User: The target is a bacterial DNA polymerase beta domain protein region.

Target sequence: MDRQGVLDLLDAHRDRLDEFAVKALFLFGSVARDEARSDSDVDFLVEFDRPVGLFTLLGLKAYLEELLGCSVDVGTPSSLRPHLRERVLREAVRAI

Starting minibinder: SSPLEAALRILKRIAFDPEVRRPFFSKYGERTAREILAATVEELKAMIREAEESPGASKQFLEDLKEYLREAKKVLAQ

The two are predicted to dock like this:
């Protein structure tokens, strides 16, 4: 799925993402660069509006995988390693 | 398969398998990983309360949730 397809699909499902406490969702990596292959993961950074545990976090991952039909990786901005932070934040595209 | 089953499997492995625990803490960093586990404790408490109020809840499922709650607390205490 290409970048715009991901963005459009996520925008259409905003209400469901609110149920996972999603305040903001950023797309990065190969899909954000329009360089994804058919077997590429879709990489997201998520900002939550409240503390969430593993059940919510893995629930969000599973929901996004079902919605997009491909593997998804979900991280937080604090999970970015310093040497990758500048590049990722520069290429990130706000989906929510 | 289900988000519930995935979360329980990951939590058990975080408690008992350093090869899962270490990447989890590395991925999120110490502070964020502990915040996630603390929130997981609250999610488990809520699930336990709901199961105790449900006439159809399996006794084994309830005992499993309580075991997972105890294991999550042990990781937080480390």
């Amino acid at each position: 799925m290409d970048r715009q397809g991901v963005l459009d699909l996520l925008d259409a499902h905003r209400d469901r993402l609110d149920e996972f406490a999603v305040k903001a969702l950023f797309l990065f990596g190969s899909v954000a660069r329009d360089e994804a292959r058919s077997d590429s993961d879709v990489d997201f950074l998520v900002e939550f509006d409240r503390p969430v545990g593993l059940f919510t976090l893995l629930g969000l991952k599973a929901y996004l995988e079902e919605l997009l039909g491909c593997s998804v990786d979900v991280g937080t901005p604090s999970s970015l390693r310093p040497h990758l932070r500048e590049r990722v934040l520069r290429e990130a595209v706000r989906a929510i | 398969s289900s988000p519930l089953e995935a979360a329980l499997r990951i939590l058990k492995r975080i408690a008992f398998d350093p090869e899962v625990r270490r990447p989890f803490f590395s991925k999120y960093g110490e502070r964020t990983a502990r915040e996630i586990l603390a929130a997981t404790v609250e999610e488990l408490k809520a699930m336990i309360r709901e199961a105790e109020e449900s006439p159809g809840a399996s006794k084994q499922f309830l005992e499993d949730l309580k075991e997972y709650l105890r294991e999550a607390k042990k990781v937080l205490a480390q």

All structures and binding changes here are computational predictions, not observations.

The starting binder is our template. What happens with leucine 4 to asparagine, alanine 7 to phenylalanine, leucine 37 to isoleucine and leucine 44 to phenylalanine?

Advisor: The variant ranks worse. In helix 1, the binder's Phe7 keeps alanine's contacts with target Phe55 and Leu58 and adds Gly59. However, binder positions 4, 8, 40 and 44 all stop packing against Phe55, and losing that cover probably outweighs the gain.

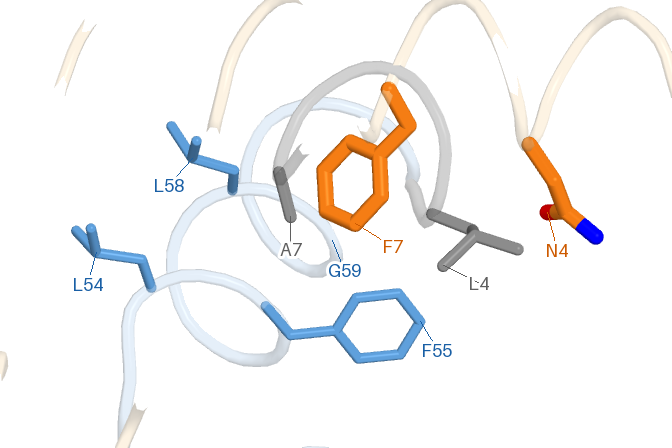
Alanine 7 to phenylalanine and leucine 4 to asparagine near target Phe55, Leu58 and Gly59, with old side chains gray, new ones orange and target residues blue. Throughout, dashed lines are the polar contacts of just the one model drawn; the text counts only contacts that most of the models share.

User: What about leucine 8 to isoleucine, leucine 37 to methionine, alanine 39 to glutamine and threonine 40 to asparagine?

Advisor: These are predicted to diminish binding sharply, leaving no reliable pose. In the template, Leu8 and Thr40 lie against target Phe55, Thr40 hydrogen bonds to the target's Leu54 backbone, and Ala39 meets target Pro51 and Val52. Reshaping this close fit may be the problem, but no single substitution can be blamed.

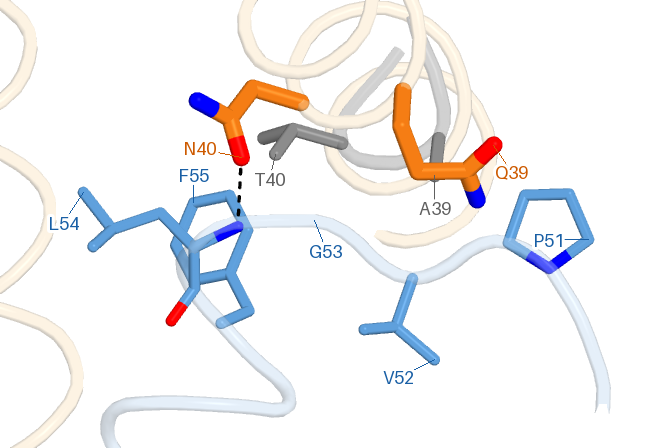
Threonine 40 to asparagine and alanine 39 to glutamine beside target Pro51 through Phe55.

User: And leucine 8 to valine with leucine 44 to alanine?

Advisor: That ranks far worse. Both shorten side chains around target Phe55: Val8 still reaches the ring, but Ala44 only grazes it. Binder Leu65 moves in, while Leu4 loses contact and Lys27 loses its bonds to target Asp73 and Val74. Thinner hydrophobic packing may unsettle the wider interface.

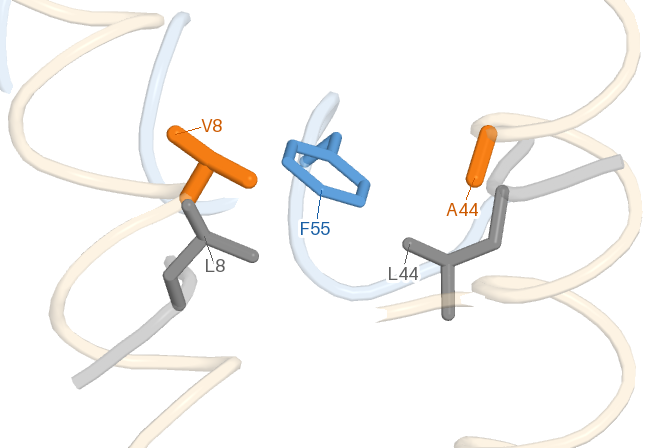
Leucine 8 to valine and leucine 44 to alanine around target Phe55.

User: How do alanine 7 to leucine and leucine 44 to methionine fare?

Advisor: They are predicted to diminish binding. The binder's Leu7 still meets target Phe55 and Leu58, Met44 still meets Phe55, and Tyr28 gains target Ser79. These contacts don't explain the decline.

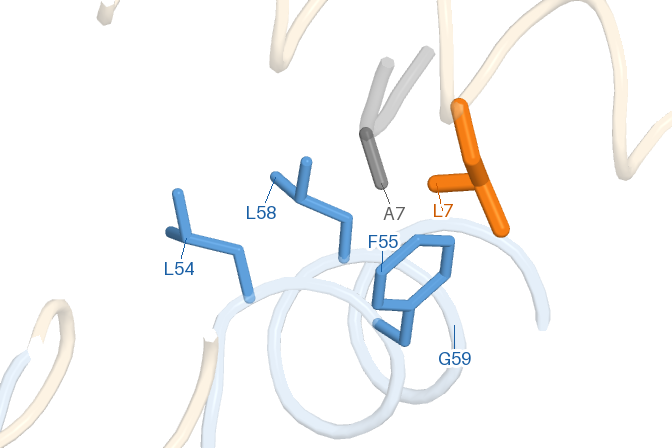
Alanine 7 to leucine near target Phe55 and Leu58.

User: What comes of leucine 11 to alanine and valine 20 to alanine?

Advisor: This pair ranks better and becomes the template. In helix 1, Leu11 touches only target Leu54, whereas Ala11 touches Phe55 too, and binder Tyr28 gains target Ser79. The helix may be settling differently against the hydrophobic patch. Position 20, in helix 2, has no steady target contact either way, though it could contribute indirectly.

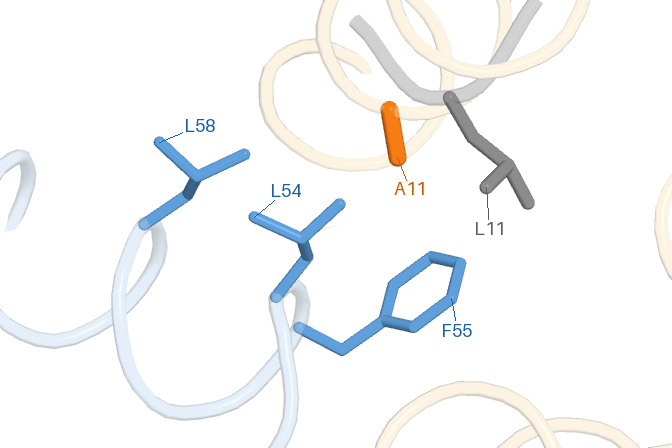
Leucine 11 to alanine beside target Leu54, Phe55 and Leu58.

User: Suppose we make alanine 11 to glycine, tyrosine 28 to tryptophan, glutamate 43 to proline and leucine 44 to isoleucine?

Advisor: The result ranks far worse, with no dependable pose. The template's Glu43, in helix 3, hydrogen bonds to the target backbone from Gly53 to Thr56, which proline's side chain cannot do. Proline and glycine also tend to destabilize helices, and tryptophan may not fit Tyr28's place by target Leu57 and Val74. Any of these could contribute.

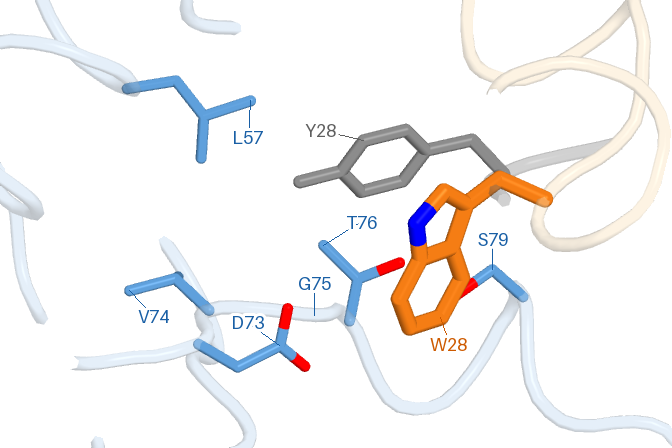
Tyrosine 28 to tryptophan, overlaid on the earlier pose near target Leu57, Val74 and Ser79.

User: What about leucine 8 to phenylalanine and alanine 11 to tyrosine?

Advisor: The ranking is essentially unchanged, so the template stays. Both rings keep their predecessors' partners: target Phe55 for position 8, and Leu54 and Phe55 for position 11. Binder Pro3 gains target Gly59 and Tyr63, while Thr40 and Glu43 each lose an interaction with Leu54. Evidently position 11 can accommodate a large residue.

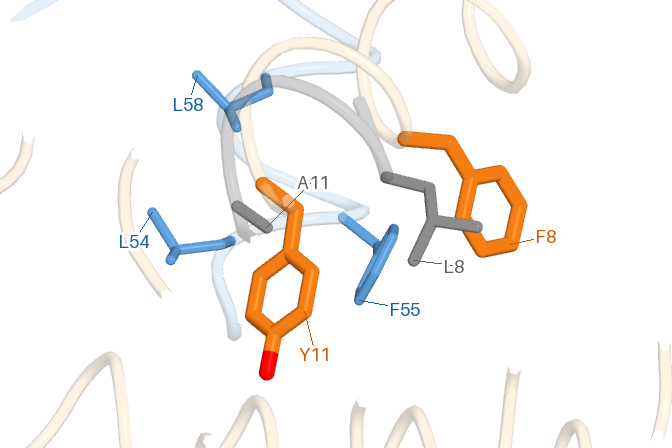
Alanine 11 to tyrosine and leucine 8 to phenylalanine near target Leu54 and Phe55.

User: How does a round with isoleucine 10 to glutamate and lysine 27 to aspartate go?

Advisor: It ranks worse. Binder Glu10 still rests on target Leu58. In helix 2, Lys27's salt bridge to target Asp73 and hydrogen bond to the Val74 backbone give way to a salt bridge from Asp27 to target Arg81. That exchange may be unfavorable here, but the two substitutions' effects can't be separated.

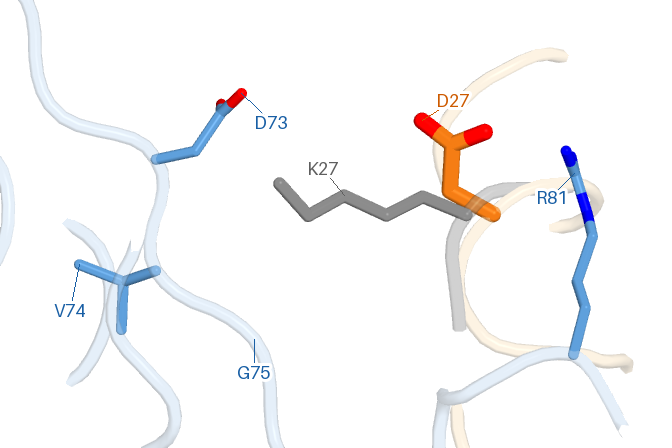
Lysine 27 to aspartate near target Asp73, Val74 and Arg81.

User: And phenylalanine 24 to threonine with tyrosine 28 to threonine?

Advisor: A large drop in binding is predicted. The binder's Phe24 covers target Leu54, while Tyr28 lies against Leu57 and Ser79 and hydrogen bonds to the Val74 backbone. The threonines keep none of this, and the binder shifts position. They are probably too short to replace these rings.

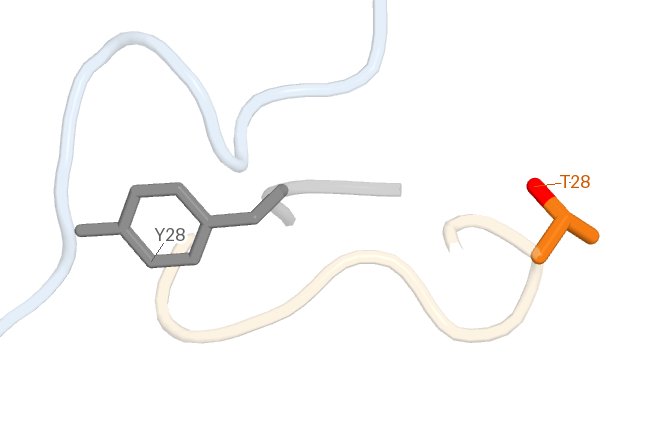
Tyrosine 28 to threonine, with the old binder overlaid on the new pose and no target residue close enough to draw.

User: What do alanine 7 to isoleucine and methionine 47 to leucine do?

Advisor: They leave the ranking about level and aren't kept. Binder Ile7 adds target Phe55 to its Leu58 contact, and Leu47 takes over methionine's place against Phe55. These hydrophobic replacements seem tolerated without offering an advantage.

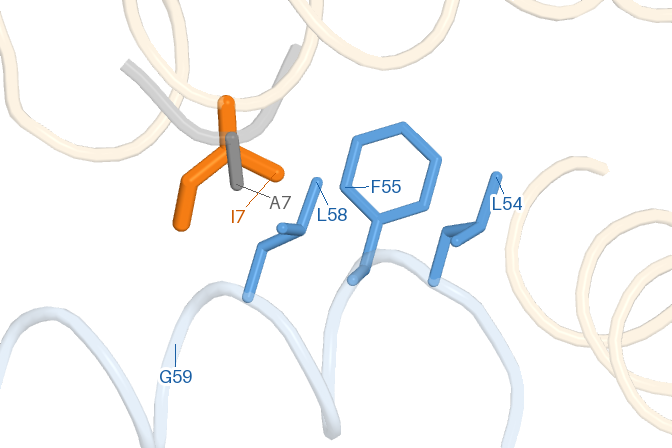
Alanine 7 to isoleucine near target Phe55 and Leu58.

User: Now phenylalanine 24 to valine and alanine 39 to isoleucine?

Advisor: Together they rank far worse and yield no trustworthy pose. Valine may fall short of target Leu54, which Phe24 covers, while isoleucine may crowd the target's Pro51 and Val52 loop, where Ala39 sits.

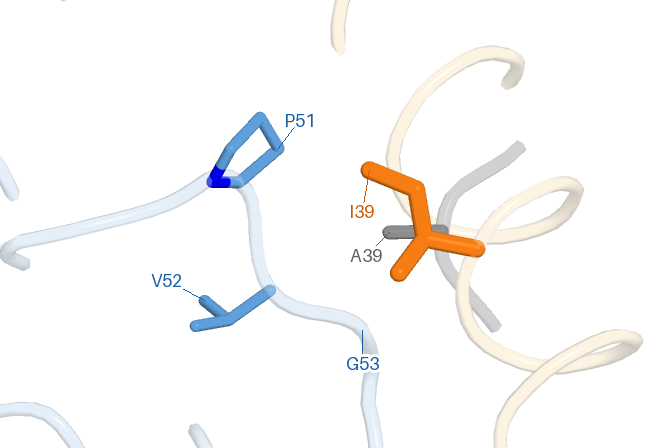
Alanine 39 to isoleucine beside target Pro51, Val52 and Gly53.

User: What about alanine 7 to leucine with glutamate 43 to arginine?

Advisor: This combination is predicted to diminish binding. Binder Leu7 adds target Gly59, but Arg43 only lies against Phe55, losing all of glutamate's hydrogen bonds to Gly53 through Thr56. A carboxylate suits the exposed backbone NH groups at the start of a helix, whereas arginine is itself a donor. That mismatch is a plausible cause, though Leu7 may contribute.

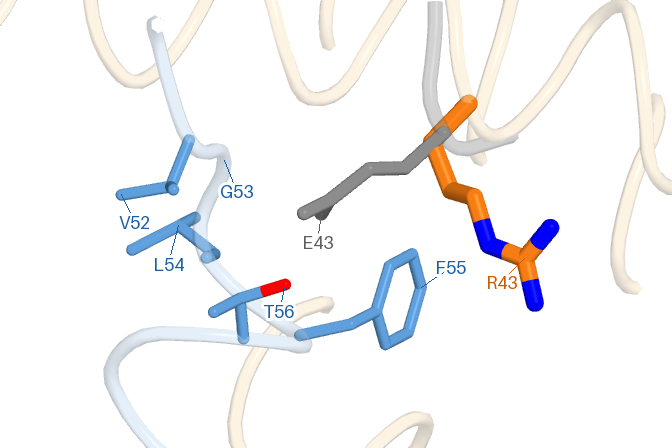
Glutamate 43 to arginine beside target Gly53 through Thr56.

User: How about leucine 8 to tyrosine, isoleucine 10 to glutamate, alanine 39 to serine and arginine 49 to lysine?

Advisor: The set is predicted to boost binding, and all four enter the template. Binder Tyr8 stays on target Phe55, Glu10 stays on Leu58, and Ser39 keeps Val52 but loses Pro51. Position 49 remains out of steady contact. Binder Ile36 gains target Leu57, while Glu43 loses its bond to Leu54. Aromatic packing by Tyr8 might help, but Phe8 brought no net gain in its round, so the cause is uncertain.

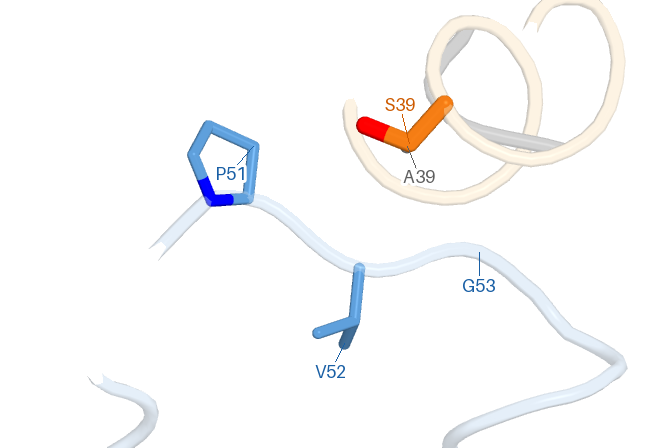
Alanine 39 to serine beside target Pro51, Val52 and Gly53.

User: What follows from alanine 11 to leucine, isoleucine 14 to threonine, tyrosine 28 to arginine and leucine 44 to valine?

Advisor: The design ranks far worse, and its pose can't be placed reliably. The template's Ala11 and Ile14 touch target Leu54, Tyr28 meets Leu57, and Leu44 meets Phe55. Making positions 14 and 28 more polar while shortening 44 probably erodes this hydrophobic cover.

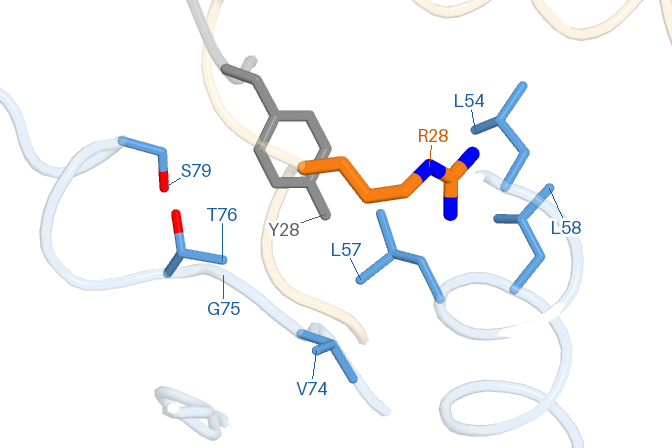
Tyrosine 28 to arginine, overlaid on the earlier pose near target Leu57, Val74 and Ser79.

User: And proline 3 to leucine with alanine 11 to aspartate?

Advisor: These rank worse. Binder position 3 trades target Ala62 and Glu66 for Phe20. Asp11 keeps target Leu54 and adds Leu58, but placing a charge against leucines likely costs more than the contact returns.

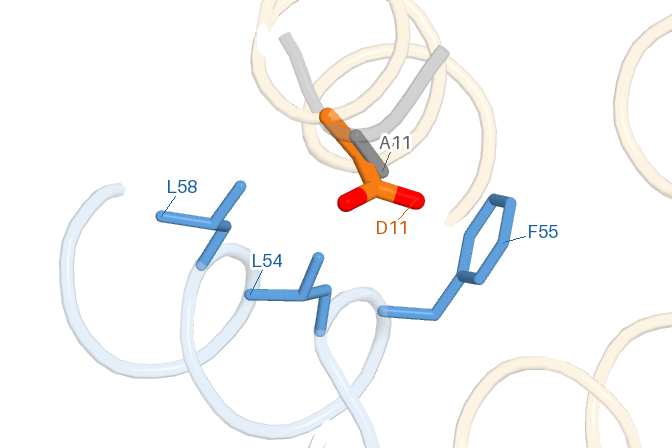
Alanine 11 to aspartate near target Leu54, Phe55 and Leu58.

User: What happens with phenylalanine 24 to isoleucine, isoleucine 36 to phenylalanine, leucine 37 to lysine and glutamate 43 to glutamine?

Advisor: They are predicted to diminish binding greatly, with no credible pose. The template's Phe24 and Ile36 both press on target Leu54, and Leu37 brushes it. Altering them may spoil that fit, while glutamine lacks the charge that probably strengthens Glu43's bonds to the target backbone.

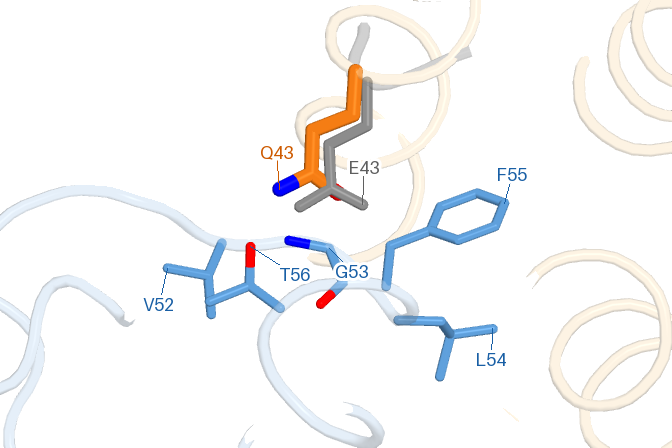
Glutamate 43 to glutamine, overlaid on the earlier pose beside target Gly53 through Thr56.

User: How do alanine 15 to leucine and lysine 27 to aspartate compare?

Advisor: They rank better and join the template. Binder Leu15 reaches target Leu54, where alanine makes no steady contact, and Pro3 gains target Tyr63. Asp27 gives up lysine's bonds to target Asp73 and Val74 and merely brushes Ser79. Binder Ile36 and Tyr68 also lose target Leu57 and Phe55, respectively. Since Asp27 earlier featured in a decline, Leu15's added packing is the likelier benefit, though it isn't tested alone.

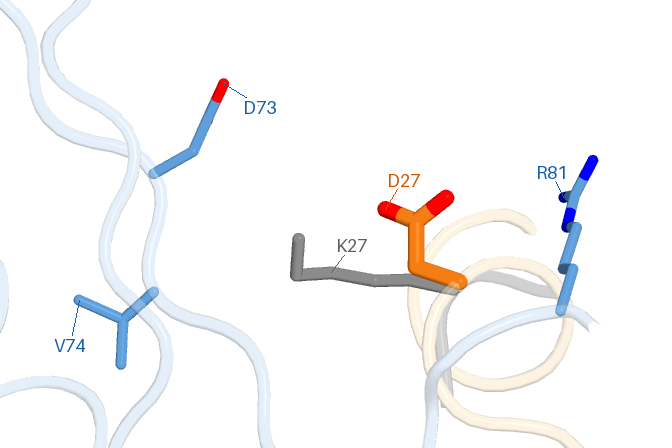
Lysine 27 to aspartate near target Asp73, Val74 and Arg81.

User: What about glutamate 19 to lysine and alanine 57 to glycine?

Advisor: That pair ranks far worse. Neither binder position, in helix 2 and a loop respectively, steadily contacts the target before or after. Yet the pose moves: binder Phe24 leaves target Leu54, and Tyr28 loses Leu57 and Val74, despite gains for Ile14 and Tyr68. An indirect effect on the binder's shape is possible, but the contacts don't reveal how.

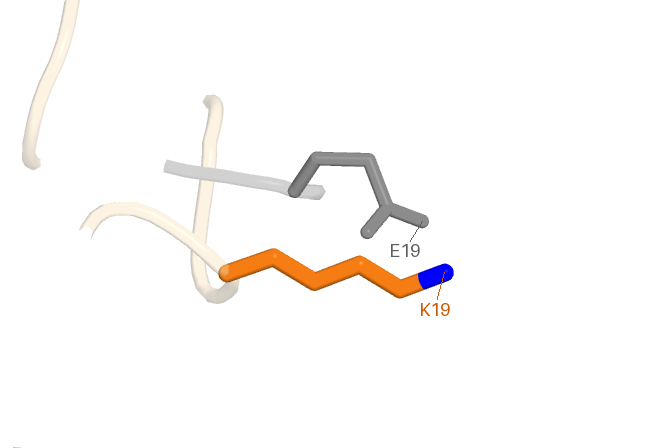
Glutamate 19 to lysine, with the old binder overlaid on the new pose and no target residue close enough to draw.

User: And aspartate 27 to asparagine, alanine 38 to glutamate, serine 39 to alanine and phenylalanine 61 to glutamate?

Advisor: Predicted binding holds about steady, so the template stays. Binder Ala39 regains target Pro51, Ile36 regains Leu57, and Asn27 only grazes Ser79 and Arg81. Positions 38 and 61 make no steady target contact. Alanine and serine both appear acceptable at 39.

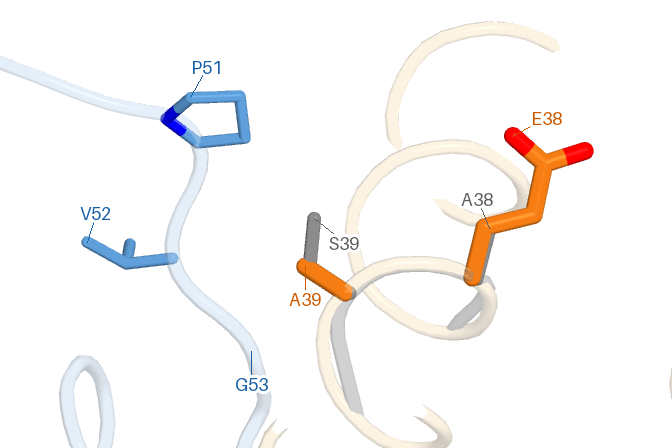
Serine 39 to alanine and alanine 38 to glutamate near target Pro51, Val52 and Gly53.

User: Which design comes out best, and what does this target want?

Advisor: The best is the current template, which ranks far better than the start and has a confidently predicted interface. It carries Tyr8, Glu10, Ala11, Leu15, Ala20, Asp27, Ser39 and Lys49.

Final sequence: SSPLEAAYREAKRILFDPEARRPFFSDYGERTAREILASTVEELKAMIKEAEESPGASKQFLEDLKEYLREAKKVLAQ

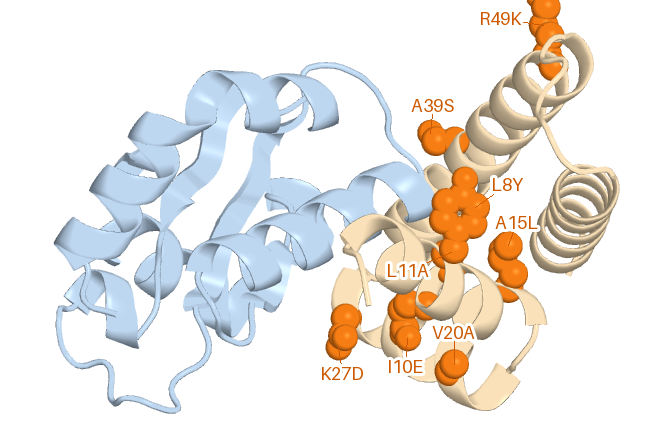
The final complex, with the target pale blue, the binder pale orange and side chains that differ from the start as orange spheres.

The predictions favor thorough hydrophobic cover of target Leu54 and Phe55. Binder Ile14, Leu15, Phe24 and Ile36 surround Leu54, while Tyr8, Ala11, Leu44 and Met47 surround Phe55. They also favor keeping Glu43 and Thr40, which hydrogen bond to the backbone there, and Tyr28, which combines packing on target Leu57 with a bond to the Val74 backbone.

Binder position 39 does best with a small residue against the target's Val52 loop. Enlarging Ala7 brings no gain, position 11 takes alanine or tyrosine, and the salt bridge at 27 is dispensable.

The changes to avoid are shrinking Phe24, replacing Tyr28, Glu43 or Leu44, and putting a charge at 11, although each is seen only alongside other substitutions. Even positions that make no target contact deserve care, since changing them can move the whole predicted pose.